# Designing a minibinder against an HNHc domain protein

The target is an HNHc domain containing protein, possibly a single domain of it. Its site combines helical surfaces rich in acidic side chains with an exposed tyrosine and a short loop.

Target sequence: MRKREKEYLSKVADIGCIICYRLGYAGTPAEIHHIRGLGLGMGVRNSHDNVIPLCPEHHRGTSAGYHGMGRKAWEKKHETTEQQLLEQVKEMLNDEEIESS

The starting minibinder, 86 residues long: NRIIEELKREIISLMRPYEEKYGLDVDVLDSVLENILLYGEPESVYRQQRRYVRYFVKTSPFSPEDREYVLRELRKIFKKYKRRLQ

This is the structural model for those sequences.
């Protein structure tokens, strides 16, 4: 993995679980989730930027996690989509880039 | 930290007038910002509070005019306290 890509993933994880934001918790320790809901399919080159931060419970948990429930049920439960969450993450990072410059 | 406490109070003071108009839950915002202050890592408290309050404003049902005003005032508040935290 390239240094630039590793640094981006670190910035994403630093935001904290993006689902926990919707529950009123900021900064929950997060793992990197590569989203699949963009319609790109297997085998299509995907941007390394198509990631969102999810805590273990919302990433892999059986009752509230993406991999535990599957995308469709997960998006219904949390009343959002992977694409909406990705856009939110990118906006948050862009806001910080502007503030830092 | 006294500076971070003042920051939170200014954020809440900015938001409180809009509570009734838009049905905002400013007490929840206050609680979230307080939890960041108490349990957040010290080097990231400012950044986490800025992230959350901007998220709160952008997902609240403000009119476009009021949202633009509030985001502009938030930038001024955070910039002021960023200098004081250096």
């Amino acid at each position: 993995m390239r240094k630039r890509e590793k640094e981006y993933l670190s910035k994403v994880a630093d935001i904290g679980c993006i689902i926990c934001y919707r529950l009123g918790y900021a900064g929950t320790p997060a793992e990197i989730h590569h989203i699949r809901g963009l319609g790109l399919g297997m085998g299509v080159r995907n941007s390394h930027d198509n990631v969102i931060p999810l805590c273990p419970e919302h990433h892999r948990g059986t009752s509230a996690g993406y991999h535990g429930m599957g995308r469709k049920a997960w998006e219904k439960k949390h009343e959002t989509t992977e694409q909406q969450l990705l856009e939110q993450v990118k906006e948050m990072l862009n806001d910080e880039e502007i503030e830092s410059s | 930290n006294r500076i971070i406490e003042e920051l939170k109070r200014e954020i809440i003071s900015l938001m409180r007038p809009y509570e009734e108009k838009y049905g905002l839950d400013v007490d929840v915002l206050d609680s979230v910002l307080e939890n960041i202050l108490l349990y957040g890592e010290p080097e990231s408290v400012y950044r986490q509070q800025r992230r959350y309050v901007r998220y709160f404003v952008k997902t609240s049902p403000f009119s476009p005019e009021d949202r633009e005003y509030v985001l502009r005032e938030l930038r001024k508040i955070f910039k002021k306290y960023k200098r004081r935290l250096q």

At the start, the binder's helix 3 sets R47, R50, R51, R54 and K58 against the target's acidic D14, E91, D95, E96 and E99. Binder Y52 and Y55 rest on target Y21, while V32 and I36 of helix 2 meet the target loop at G24 and A26.

All structures and outcomes here are computed predictions, with no experiment behind them. Each trial is compared with the parent, the best design up to that point.

## Trial 1

Is the R50V variant predicted to be a poorer binder than the parent?

No, it is predicted to be about equivalent, and the parent stays. In helix 3, binder R50 forms a salt bridge with target E99, which the short valine only grazes. Binder R54 picks up a bridge to E99, which may make up for the loss.

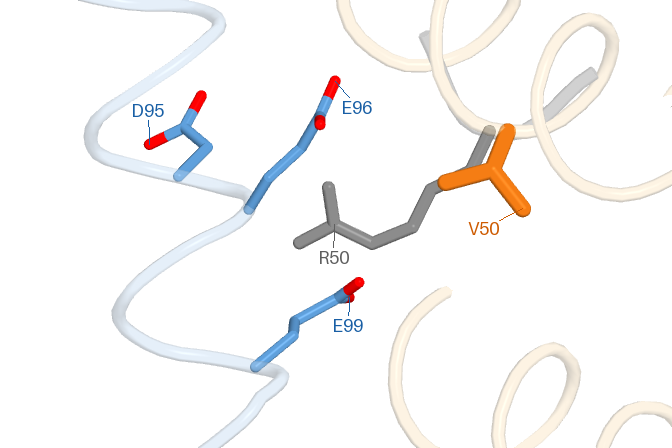
R50V near target D95, E96 and E99, with the old side chain in gray, the new one in orange and target residues in blue. Throughout, dashed lines are the polar contacts of just the one model drawn; the text follows the consensus of the predictions, so the two can differ.

## Trial 2

Does Y52S give better predicted affinity than the parent has?

No, predicted affinity is poorer. Binder Y52 lies against target Y21 and A26, and the serine variant cannot be placed reliably. Serine is probably too small to cover that surface.

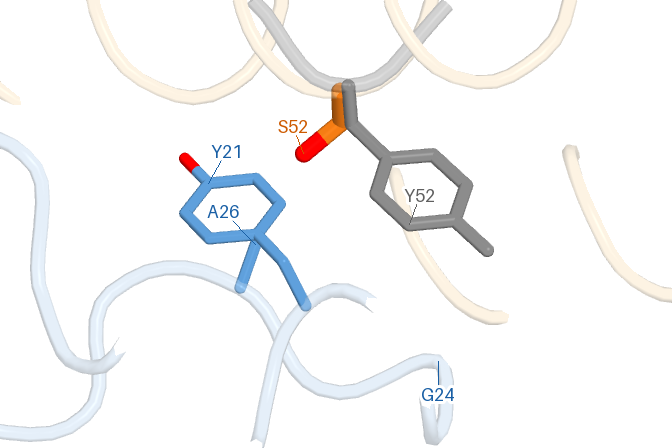
Y52S beside target Y21, G24 and A26.

## Trial 3

Could R51K/K82M weaken the modelled interaction?

Yes, it is expected to weaken it. Binder R51 bridges target D14 and E96, touches I15 and hydrogen-bonds to the D14 backbone, whereas binder K82 in helix 4 only brushes E99. The variant's pose is uncertain. Lysine keeps the charge but lacks arginine's broad hydrogen-bonding head, a plausible cause, though neither substitution is tested alone.

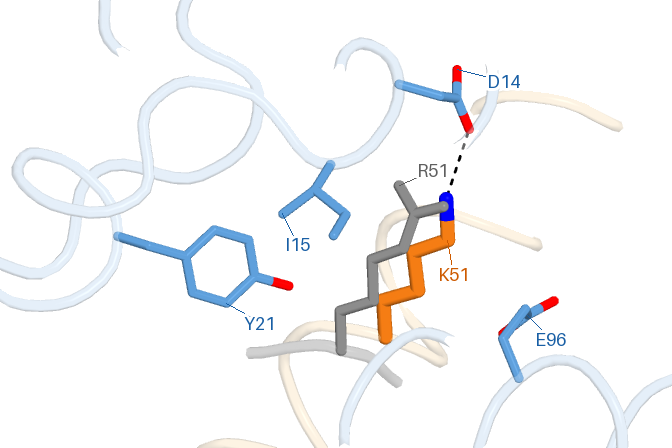
R51K among target D14, I15, Y21 and E96.

## Trial 4

Is R50Y/R51V deleterious to predicted binding?

Yes, it is predicted to be strongly deleterious. The binder gives up the charges facing target E99, D14 and E96, and no dependable pose emerges. Since position 50 tolerates valine, suspicion falls on R51V, although the bulky tyrosine could contribute.

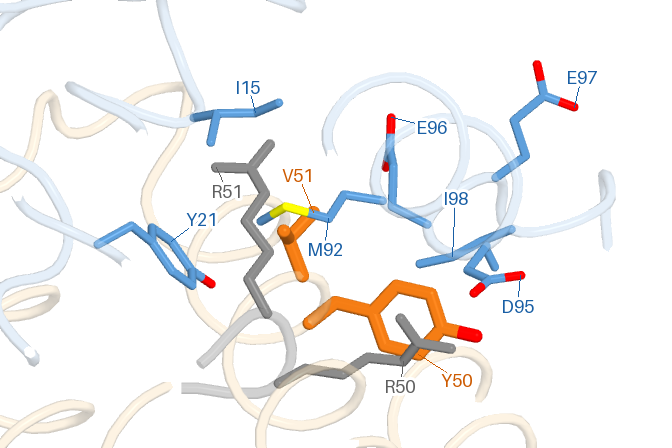
R50Y/R51V with target I15, Y21, M92, D95 and E96.

## Trial 5

May I ask whether R50Q/Y52F reduces the binder's predicted hold on the target?

Yes, the predicted hold is reduced. Glutamine removes the charge paired with target E99, and phenylalanine removes the hydroxyl from the ring lying on target Y21 and A26. That hydroxyl may matter, but with paired substitutions and no trustworthy pose, the cause stays open.

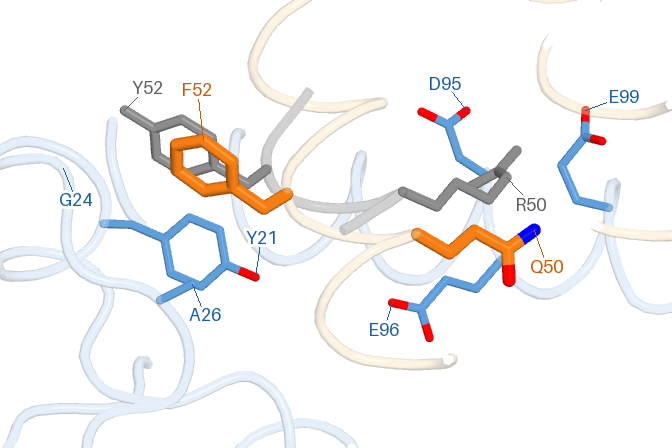
R50Q/Y52F with target Y21, A26 and E99.

## Trial 6

Is the Q48R variant predicted to be a poorer binder than the parent?

No, it is predicted to be a better binder, and it becomes the parent. Binder Q48 in helix 3 skims target A26 and G27, while the arginine has no lasting contact. The salt bridge to target E99 passes from binder R50 to R54, and binder K58 loses its packing against E91. These contacts do not clearly explain the gain, though extra positive charge near an acidic site may help.

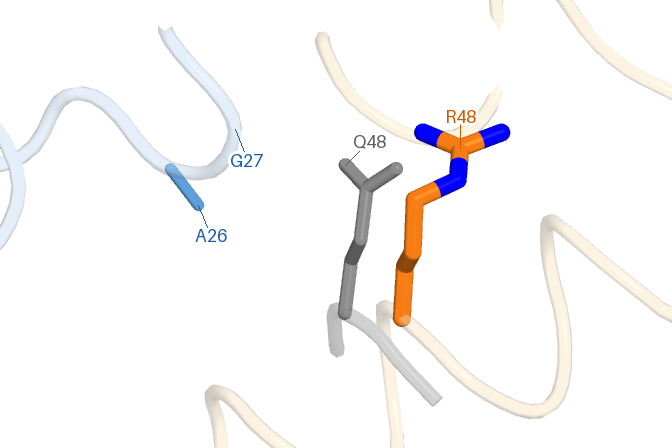
Q48R near target A26 and G27.

## Trial 7

Does S31R/N35H give better predicted affinity than the parent has?

Yes, predicted affinity is far better, and both substitutions are carried forward. Neither of the original helix 2 residues touches the target steadily. Binder R31 now hydrogen-bonds to the backbone of target G24, while H35 finds no partner. Binder I36 loses its packing against target A26, as does R51 against I15 and Y21. A long hydrogen-bond donor suits an exposed loop backbone and may explain the gain, but a role for H35 cannot be excluded.

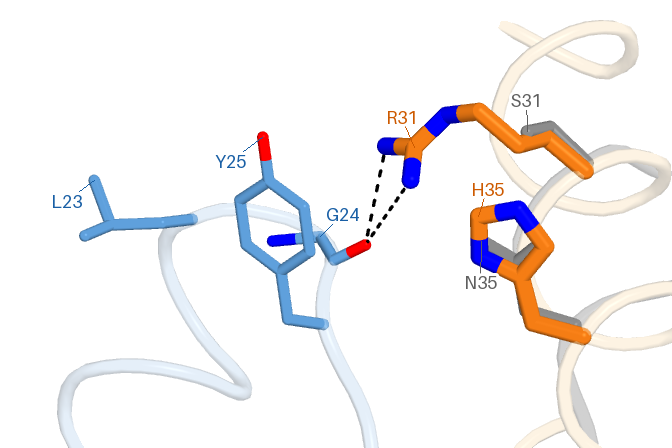
S31R/N35H beside target L23, G24 and Y25.

## Trial 8

Could R47L/R54E weaken the modelled interaction?

Yes, it is expected to weaken it greatly. Binder R47 pairs with target D14, and binder R54 with D95 and E99. The variant has no reliable pose. Leucine cannot form a salt bridge, and glutamate would probably repel the acids that R54 attracts.

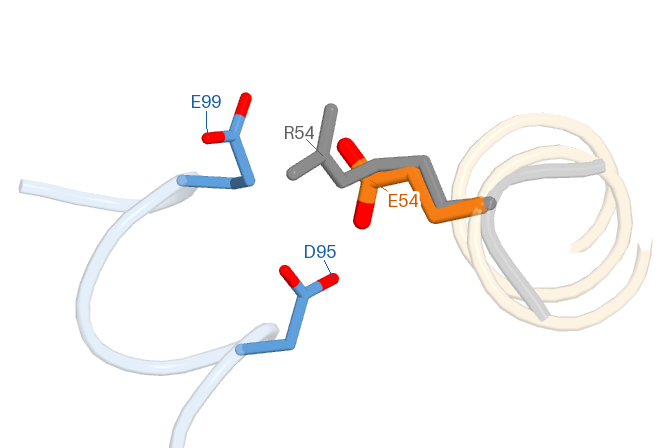
R54E near target D95 and E99, with the variant laid onto the parent's pose.

## Trial 9

Is R31L/Y55I deleterious to predicted binding?

Yes, it is predicted to be severely deleterious. In the parent, R31 bonds to the target G24 backbone and Y55 nestles against target Y21, Q88 and M92. Where the variant sits is unclear. Leucine's side chain cannot donate that bond and isoleucine lacks the flat ring, so either could be responsible.

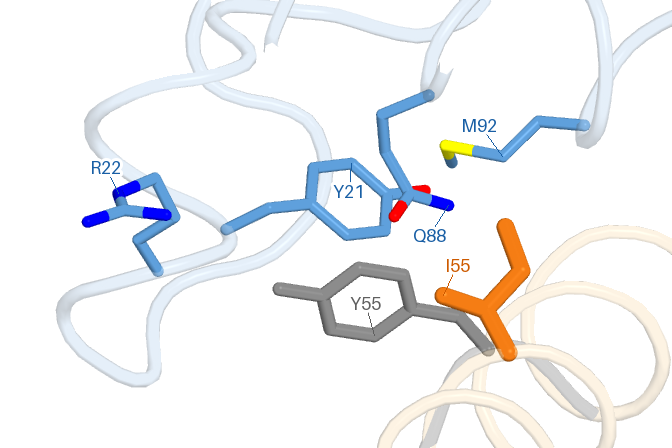
Y55I near target Y21, Q88 and M92, with the variant laid onto the parent's pose.

## Trial 10

If you don't mind my asking, does K58A/R75Y reduce the predicted hold on the target?

Yes, the predicted hold is greatly reduced. Binder K58 in helix 3 bridges target E91 and D95, and binder R75 in helix 4 bridges E99. Both replacements are uncharged, which plausibly explains why the variant finds no convincing pose, though their shares cannot be separated.

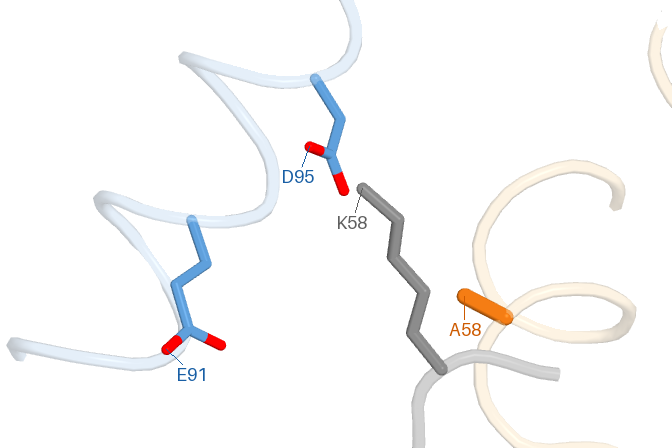
K58A facing target E91 and D95.

## Trial 11

Is the V32R variant predicted to be a poorer binder than the parent?

Yes, it is predicted to be poorer. Either side chain rests on target G24, but with arginine here, neighboring binder R31 loses its bond to the G24 backbone. Binder R50 trades hydrogen bonds to target E99 and S100 for a salt bridge to E99, and binder Y52 and K58 gain packing. A second arginine may crowd or repel R31 at the loop.

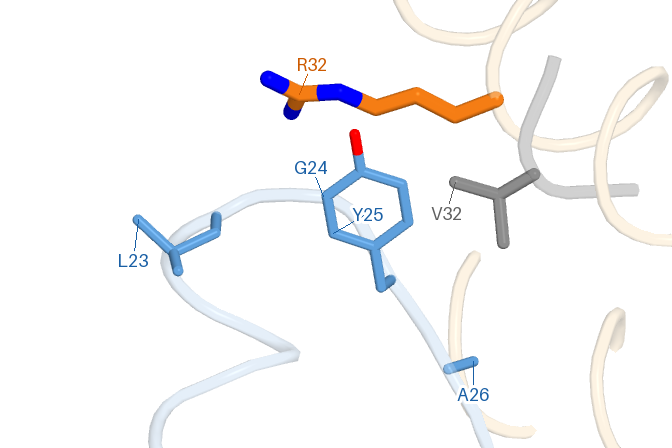
V32R beside target L23, G24, Y25 and A26.

## Trial 12

Does R51F give better predicted affinity than the parent has?

No, predicted affinity is far poorer. Phenylalanine cannot reproduce binder R51's salt bridges to target D14 and E96 or its bond to the D14 backbone, and the pose becomes uncertain. This lone substitution suggests that bulk cannot stand in for those polar contacts.

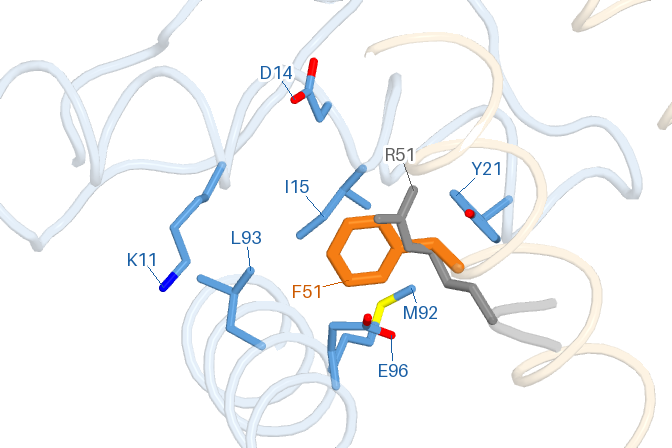
R51F among target D14, I15, Y21, M92 and E96.

## Trial 13

Could R31L/Y55F weaken the modelled interaction?

Yes, it is expected to weaken it sharply. The binder keeps a ring for target Y21, Q88 and M92, but loses its hydroxyl along with the arginine that bonds to target G24. No firm pose results. Because R31L comes too, this does not establish that the hydroxyl is needed.

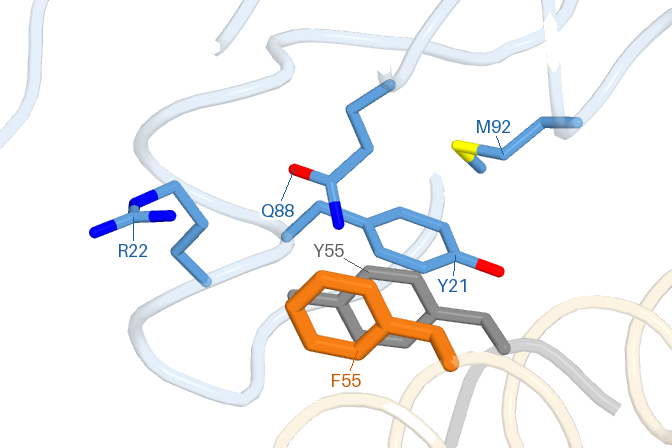
Y55F with target Y21, R22, Q88 and M92.

## Trial 14

Is Y55I alone deleterious to predicted binding?

Yes, it is predicted to be highly deleterious. Even with binder R31 intact, the variant cannot be positioned with confidence. Short, branched isoleucine probably cannot span target Y21, Q88 and M92 as tyrosine does.

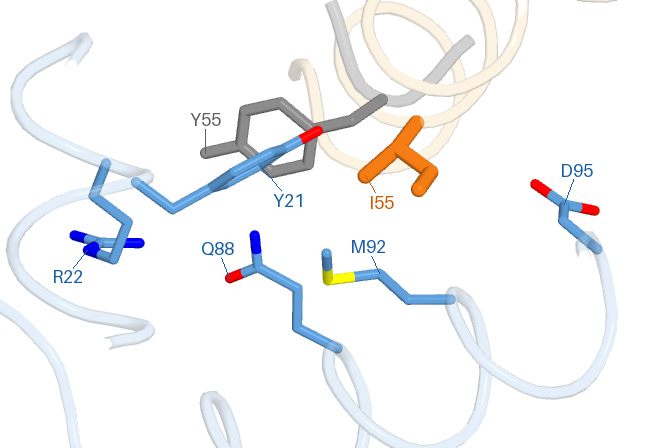
Y55I with target Y21, Q88, M92 and D95.

## Trial 15

May I ask whether Y39F/S44R reduces the binder's predicted hold on the target?

No, the predicted hold becomes firmer, and this variant is the new parent. Binder S44 in helix 3 has no stable contact, but R44 forms a salt bridge with target D14. Binder R48 now bridges D14 too, and R47 adds a bridge to target E96. Binder loop position 39 makes no steady contact with either ring. Fuller pairing of the acids is the likelier cause, though S44R is not tested alone.

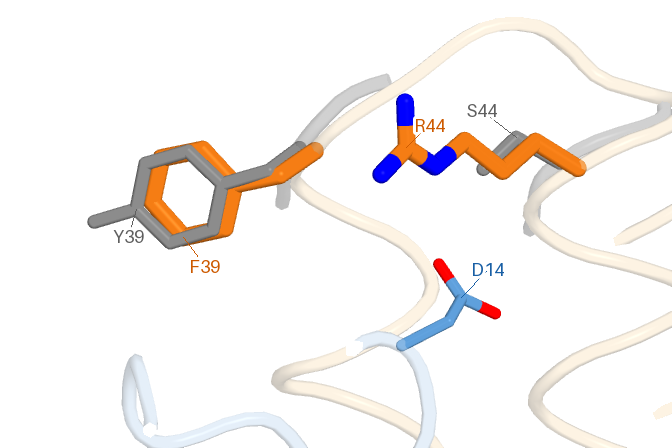
Y39F/S44R with target D14.

## Trial 16

Is the Y55I variant of this parent predicted to be a poorer binder?

Yes, it is predicted to be far poorer. Removing the ring that covers target Y21, Q88 and M92 again leaves no dependable pose. The parent's added salt bridges apparently cannot compensate.

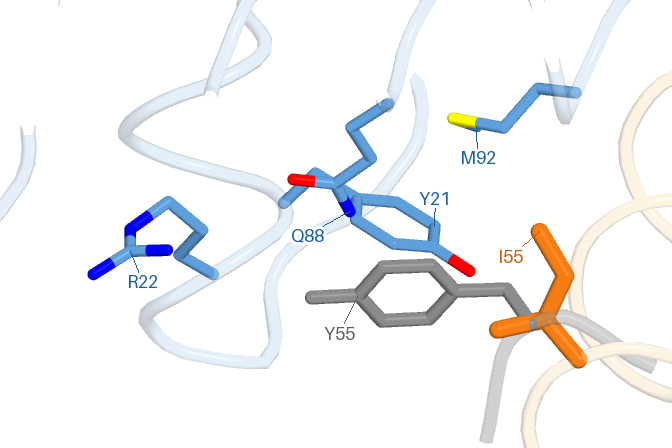
Y55I beside target Y21, R22, Q88 and M92.

## Trial 17

Does R31T/V32I give better predicted affinity than the parent has?

No, predicted affinity is much poorer. In this parent, R31 only brushes target G24 and Y25, and threonine makes no lasting contact. Binder I32 meets G24 as valine does. Farther away, binder R47 and R48 lose their bridges to target E96 and D14 respectively, while binder Y46 and R50 gain polar contacts with E99. The local changes hardly explain so large a drop, but the binder may shift as a whole.

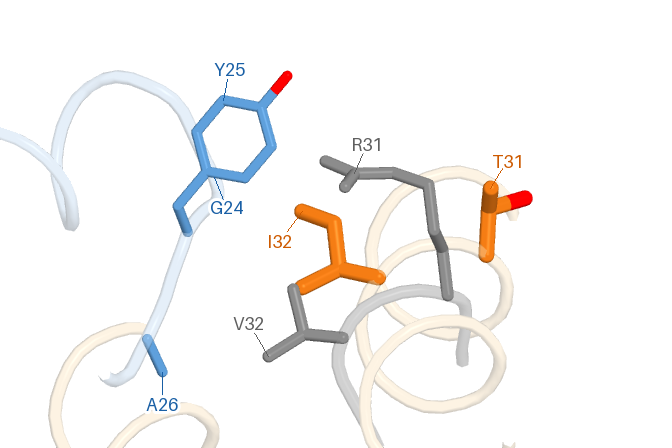
R31T/V32I beside target G24, Y25 and A26.

## Trial 18

Could R48E/Y55Q weaken the modelled interaction?

Yes, it is expected to weaken it severely. Glutamate puts a negative charge where binder R48 pairs with target D14, and glutamine removes the ring lying on target Y21, Q88 and M92. The pose is unresolved, but repulsion and lost packing could both contribute.

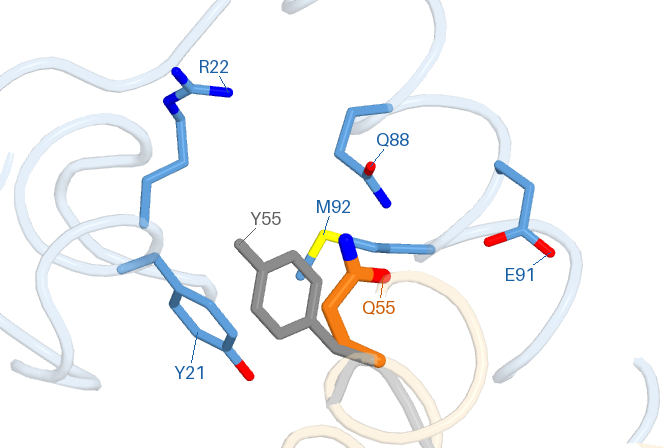
Y55Q near target Y21, Q88 and M92, with the variant laid onto the parent's pose.

## Trial 19

Is R51Q/R54L deleterious to predicted binding?

Yes, it is predicted to be very deleterious. Binder Q51 touches target M92 and hydrogen-bonds to Y21, but lacks the arginine's bridges to D14 and E96. Binder L54 still lies against target D95 and E99 without pairing with their charges. Binder R47 and R48 also lose bridges. Contact without complementary charge seems insufficient here.

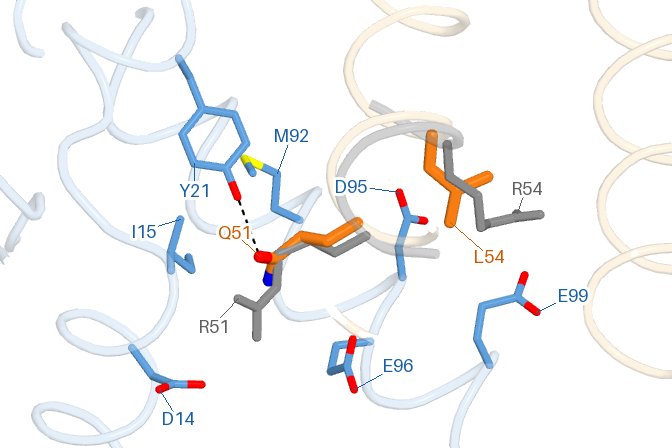
R51Q/R54L with target D14, Y21, M92, D95, E96 and E99.

## The resulting design

The best design comes from trial 15. It carries S31R/N35H/Y39F/S44R/Q48R and is predicted to bind far better than the start, with a confidently modelled interface.

Final sequence: NRIIEELKREIISLMRPYEEKYGLDVDVLDRVLEHILLFGEPERVYRRQRRYVRYFVKTSPFSPEDREYVLRELRKIFKKYKRRLQ

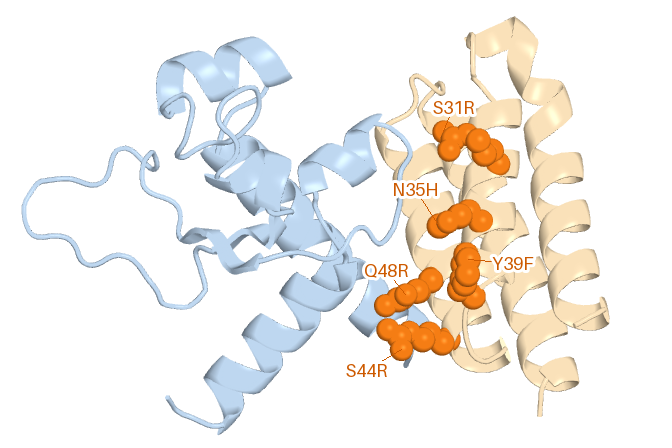
The final complex, with the target in pale blue, the binder in pale orange and side chains that differ from the start as orange spheres.

## What does this target want from a binder?

The predictions favor a helix of long, positively charged side chains matched to the target's acids. Binder R44, R47, R48 and R51 gather at target D14, with R47 and R51 also reaching E96. Binder R54, K58 and R75 between them cover target E91, D95 and E99. Position 50 is more forgiving, at least of valine in the starting design.

They also favor tyrosines at binder positions 52 and 55, against target Y21 and, for Y55, Q88 and M92. At the target's G24 loop, the preferred binder pair is R31 with a compact V32.

The substitutions to avoid are those that replace R51, exchange either tyrosine for a smaller nonaromatic residue, or neutralize or reverse several acid-facing charges. Positive charge also needs the right location, since arginine at position 32 lowers predicted binding.